# A minibinder against the phytocyanin domain of early nodulin-like protein 8

The starting design is a helical minibinder of 94 residues that rests its first and third helices against the phytocyanin domain of Arabidopsis thaliana early nodulin-like protein 8. All structures and outcomes here are computed predictions, not measurements.

Target: TLYKVGDLDAWGIPIDAKVYSKWPKSHSFKIGDSLLFLYPPSEDSLIQVTPSNFKSCNTKDPILYMNDGNSLFNLTQNGTLYFTSANPGHCTKYQKLLVSVGT

Starting design: QLSKEELEELEERPIDQQKAIVAYKHKKFLRKHLGDEPLSLEDAKKIVREHKKEAAGVMSDEELFEFLRSLAKKMPEKFRDALKEAVEEVEKEQ

Predicted structure:
Amino acid sequence: TLYKVGDLDAWGIPIDAKVYSKWPKSHSFKIGDSLLFLYPPSEDSLIQVTPSNFKSCNTKDPILYMNDGNSLFNLTQNGTLYFTSANPGHCTKYQKLLVSVGT
Amino acid sequence: QLSKEELEELEERPIDQQKAIVAYKHKKFLRKHLGDEPLSLEDAKKIVREHKKEAAGVMSDEELFEFLRSLAKKMPEKFRDALKEAVEEVEKEQ
């Protein structure tokens, strides 16, 4: 299944701090699913980070960096994934997503 | 508002990305321009009408008003009721 992250909220600094903590609760993510992040590439980005960097909003040295505005991430392993924006201030304003992939 | 160059660049992108870009800019506008005072219904209607103009050709009216209703529910309490009513009233004008 392809999930558009945030649905109508898409990917960006959320109006409500709980947008990205609530969105994953409505889904059950499994291997073979995909996440689609939609945003203006001139204004935002997508990074995958470690759990510690997710918690601290340290956006240096990301595991993965994308900025094409139409970022597809395939779920290939069980586990927990941590996403945020590399753009200054975005993570601390709660543009951060935790995705648990499991059986 | 988007510039002419931004509109031309936008039209070359997949439609779902176009919708996300328009929604993104509208959320950014709201975040920057809502002050500490409660929002009047008339000011809320002006905001909704401006968003409708920017979404023209990208979102259907149904998609637009669904997005705006969802957005209004997420706004701080002092803006929420005015935005909800403004969305309803502008939708009726259609």

On binder helix 1, Gln17, Lys27 and Arg31 hydrogen-bond to the backbone of target loops, while Tyr24 lies among target Trp11, Gly12, Pro40, Glu43 and Asp44. Binder Asp16 and Lys28 form salt bridges with target Lys4 and Glu43, respectively. From helix 3, Leu71 meets target Ile15, and Lys74 pairs with target Asp9.

## Around target Ile15 and Leu8

With the starting design as template, L34K+D36G+H51K ranks worse. Binder Lys34 gains a hydrogen bond to the backbone of target Ile15, where leucine had no lasting contact, and the other edited positions stay unengaged. Binder Glu6 reaches the target's N-terminus, while Lys74 loses packing against target Asp9. These mixed changes do not readily explain the decline.

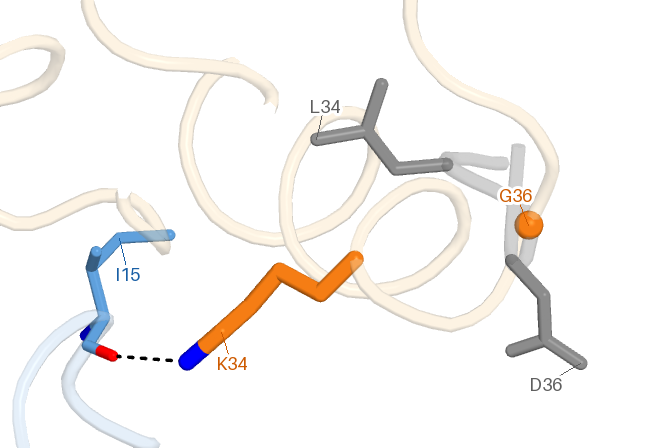
L34K+D36G near target Ile15, with the old binder overlaid on the new pose, old side chains in gray, new ones in orange and the target in blue. The close-ups each come from a single predicted structure, whose polar contacts are dashed; a bond that most other predictions lack is treated as absent in the text.

P14E+R31M+L71Q ranks better and becomes the template. Binder Met31 trades arginine's backbone hydrogen bond for nonpolar contact with target Ile15 as well as Ile13. Binder Gln71 replaces leucine's packing on Ile15 with a hydrogen bond to target Asp9, a natural partner for an amide. Binder Glu14, like the proline, only grazes target Asn70, but nearby Arg13 and Gln17 now hydrogen-bond to it. No single edit can be credited.

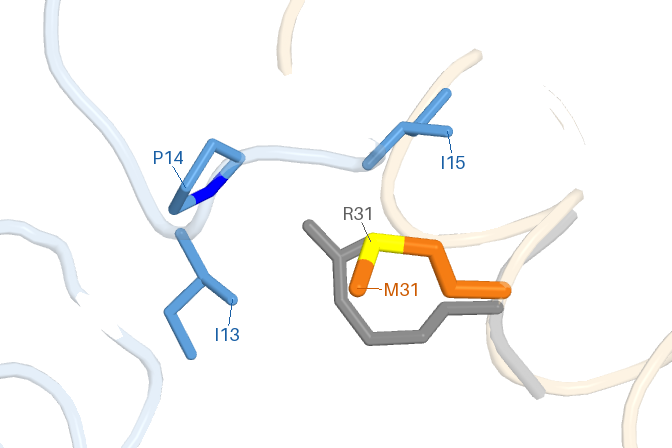
R31M beside target Ile13, Pro14 and Ile15.

The modelled interface improves with A23R+K46E+E88K, and these edits are carried forward. Binder Arg23 just reaches target Leu8, positions 46 and 88 remain out of contact, and binder Lys74 loses packing on target Asp9. The contacts offer no clear reason for the gain.

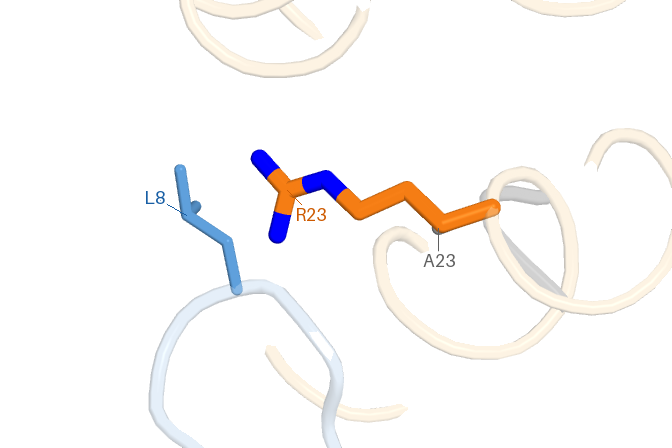
A23R beside target Leu8.

## Helix 1 against the target loops

Y24N+K28R+M31L ranks far worse. Binder Arg28 preserves the salt bridge to target Glu43, and Leu31 covers the same isoleucines as methionine, so suspicion falls on position 24. Asparagine still touches target Pro40 and bonds to the Trp11 backbone, but loses tyrosine's contacts with target Gly12, Glu43 and Asp44. It is probably too short to span these loops.

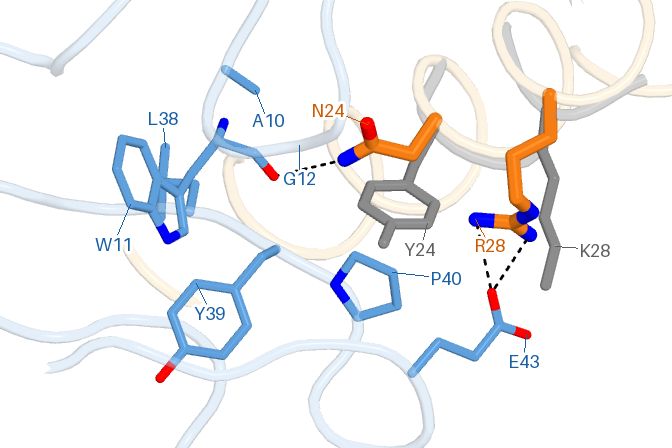
Y24N+K28R among target Trp11, Gly12, Pro40 and Glu43.

E9A+M31R+D43E leaves the ranking essentially unchanged, and the template stands. Binder Arg31 recovers its hydrogen bond to the backbone of target Ile13 and gives up Ile15, which binder Leu30 now touches. The other edited residues make no stable contact. Position 31 thus appears to accept either chemistry.

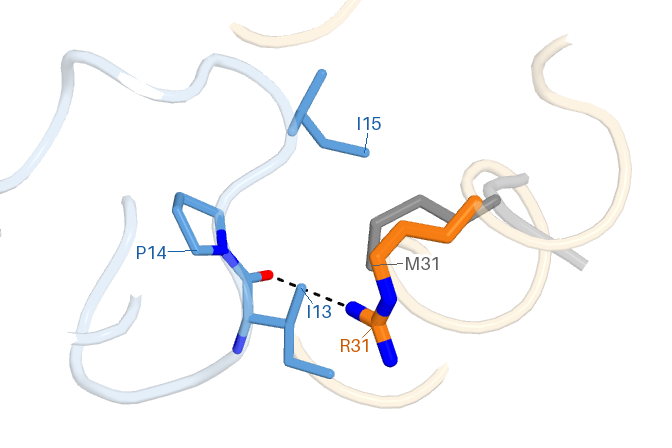
M31R beside target Ile13, Pro14 and Ile15.

## The patches around target Asp9 and Pro40

With L34P+Q71Y+K74L, the modelled interface deteriorates sharply. Binder Tyr71 keeps the template's contacts with target Asp9 and Ile15, and Pro34 stays clear of the target. Binder Leu74, however, loses lysine's salt bridge to target Asp9 and its packing on target Asp16 and Val19. Removing a positive charge from this acidic patch is a likely cause, though proline could also strain the binder's loop.

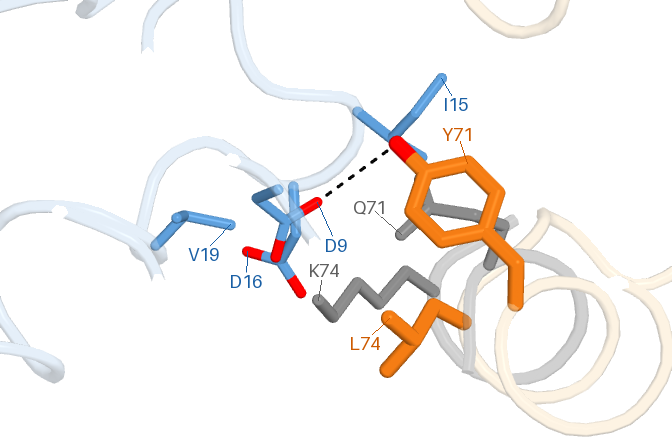
Q71Y+K74L facing target Asp9, Ile15, Asp16 and Val19.

I47V+F67L+K74N ranks far below the template. The binder cannot be placed reliably, so its new contacts are unknown. Binder Ile47 had no steady partner on the target and Phe67 only brushed target Leu8, which points toward the loss of Lys74 and its salt bridge. Shrinking two hydrophobic residues may also unsettle the fold.

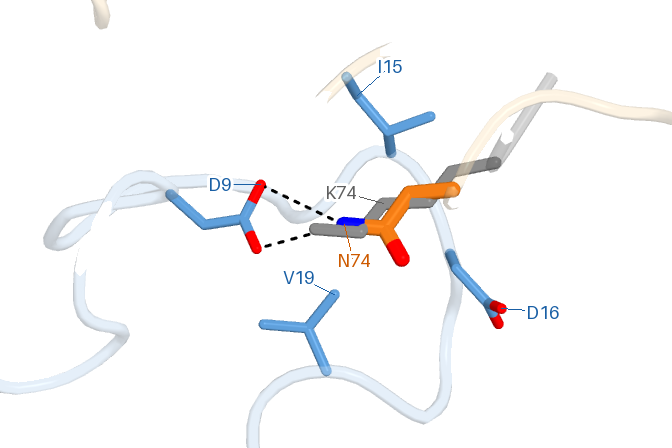
K74N with target Asp9, Ile15, Asp16 and Val19.

R23F+Y24N+K74S also ranks far worse. Binder Phe23 engages target Leu8 no more than arginine did, Asn24 retains only target Pro40, and Ser74 has neither the charge nor the reach to pair with target Asp9. Hydrogen bonds to target Asn70 disappear too, suggesting that the disturbance spreads along helix 1.

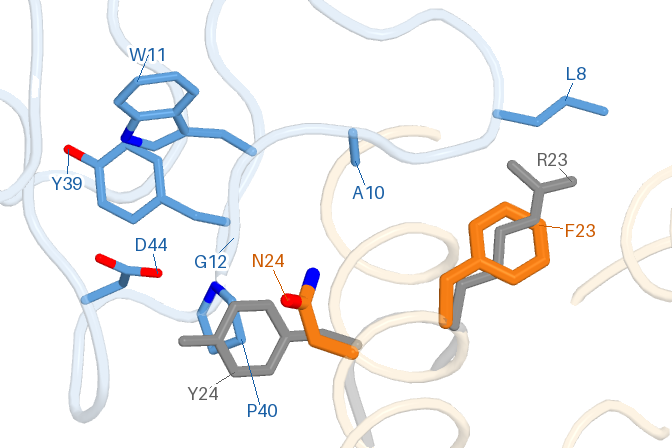
R23F+Y24N with target Leu8, Trp11, Gly12, Pro40 and Asp44.

## Polar contacts along helices 1 and 3

The modelled interface deteriorates with I21S+K27V+M75A. Binder Val27 cannot supply lysine's hydrogen bond to the backbone of target Asp9, and only skims Ile15. The smaller Ser21 and Ala75 likewise withdraw from target Pro40 and Ile15, respectively. Any of these losses could contribute.

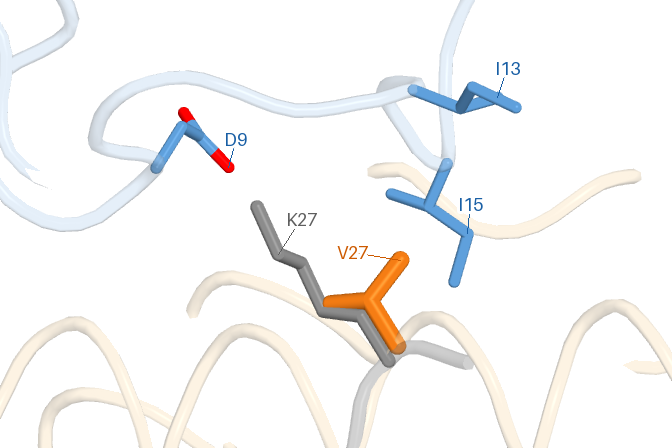
K27V near target Asp9, Ile13 and Ile15.

Q17H+K27T+M75W ranks far worse, and its docking is too uncertain to interpret. In the template, binder Gln17 hydrogen-bonds to target Gly69 and Asn70, while Lys27 and Met75 rest against target Ile15. Histidine and threonine may fail to reproduce the polar contacts, and tryptophan may be too bulky.

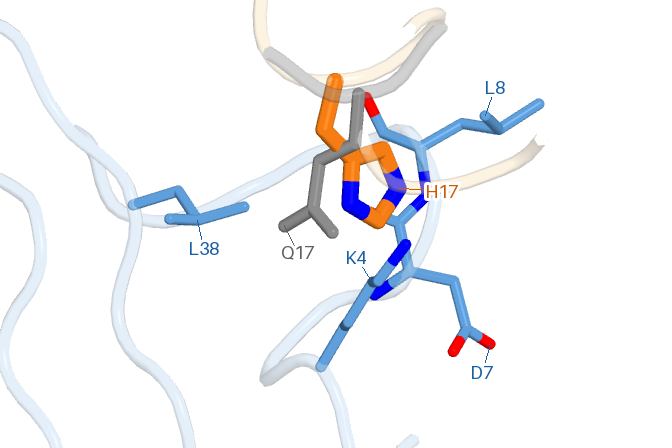
Q17H with target Lys4, Asp7, Leu8 and Leu38, the old binder overlaid on the new pose.

Under R13K+Y24V+K74N, the modelled interface deteriorates greatly. Binder Arg13 had lain against target Leu36 and hydrogen-bonded to Asn70; lysine keeps the charge but hardly reaches Asn70. Binder Val24 holds only target Pro40, and Asn74 touches target Asp16 without a salt bridge. Three regions lose contacts together, so their contributions cannot be separated.

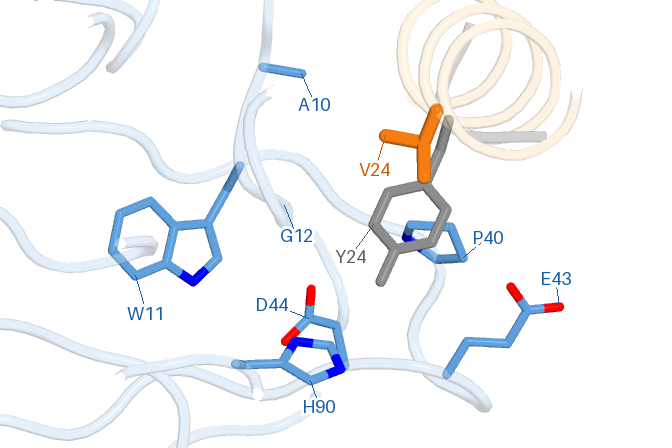
Y24V among target Trp11, Gly12, Pro40, Glu43 and Asp44.

R23K+E37K+Q71A ranks worse. Binder position 23 remains at the margin of target Leu8, and position 37 remains unengaged. Binder Ala71 loses glutamine's hydrogen bond to target Asp9 and most of its contact with Ile15, the most direct explanation available.

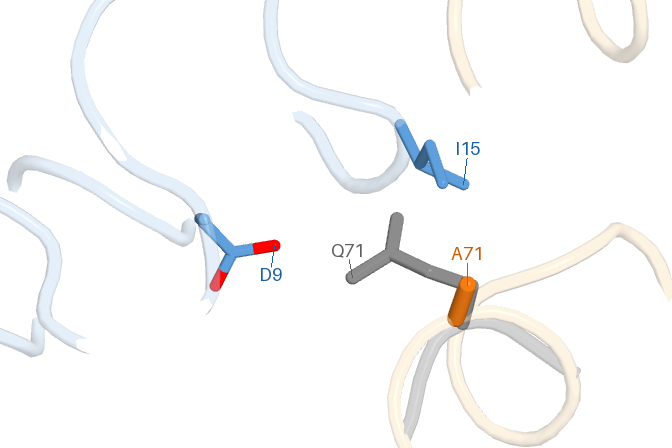
Q71A beside target Asp9 and Ile15.

## The rim and centre of the interface

F29V+D36K+D81E ranks slightly better and becomes the template. None of these binder positions holds a stable target contact before or after. Binder Leu30 gains packing on target Ile15, and Lys74 on target Asp9, so the small benefit may be indirect.

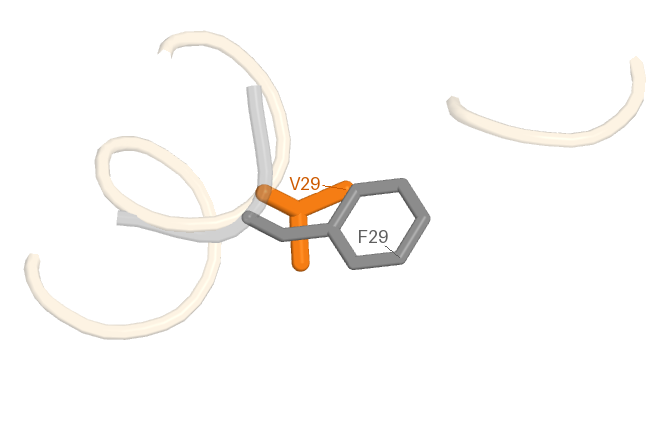
F29V, with no target residue near enough to be drawn.

Y24T+Q71Y+K74L ranks far worse. Binder Thr24 keeps only target Pro40, Tyr71 exchanges the hydrogen bond to target Asp9 for packing on Ile15, and Leu74 retains only target Val19. New nonpolar contacts elsewhere apparently cannot compensate for the lost bonds to target Asp9 and Asp44.

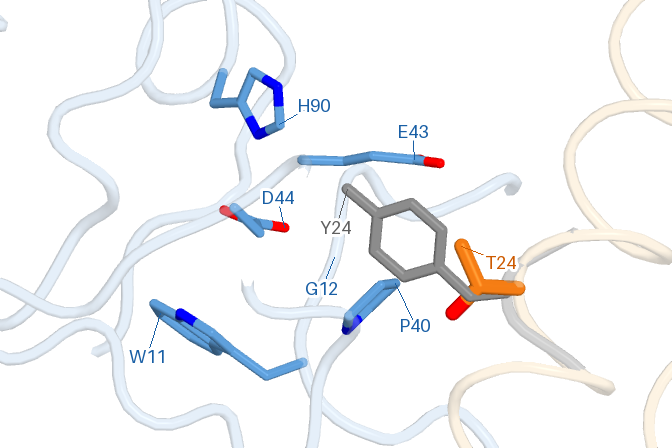
Y24T among target Trp11, Gly12, Pro40, Glu43 and Asp44.

## The interface as a whole

The best design combines P14E+R31M+L71Q, A23R+K46E+E88K and F29V+D36K+D81E. It ranks far better than the start, and its interface is predicted with confidence.

Final design: QLSKEELEELEEREIDQQKAIVRYKHKKVLMKHLGKEPLSLEDAKEIVREHKKEAAGVMSDEELFEFLRSQAKKMPEKFREALKEAVKEVEKEQ

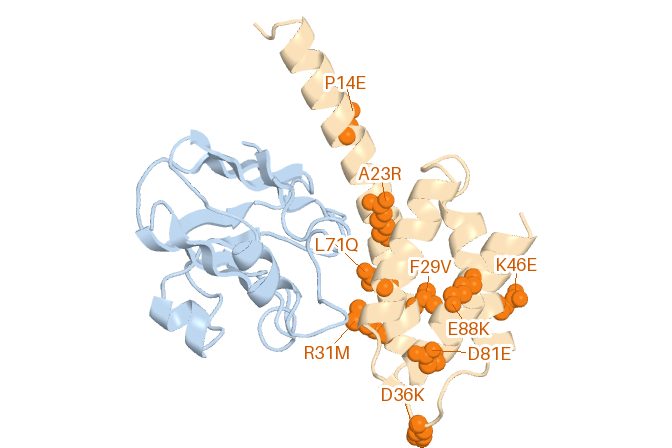
The final complex, with the target in pale blue, the binder in pale orange and side chains that differ from the start as orange spheres.

Because the edits come in groups, the preferences of individual positions are inferences. The predictions most consistently favor tyrosine at binder position 24, spanning target Gly12 and Pro40 and bonding to Asp44, and lysine at 74, pairing with target Asp9. Every variant that replaces either ranks far worse.

They also favor long hydrogen-bonding side chains on the binder: Arg13 and Gln17 at target Asn70, and Lys27 and Gln71 at target Asp9. Binder Ile21, Leu30 and Met75 provide nonpolar cover for target Pro40 and Ile15, while position 31 accepts methionine or arginine. Binder Asp16 and Lys28 retain their complementary charges. The changes to avoid are small residues at 24, neutral ones at 74, and shortening the polar side chains that reach the target's loops.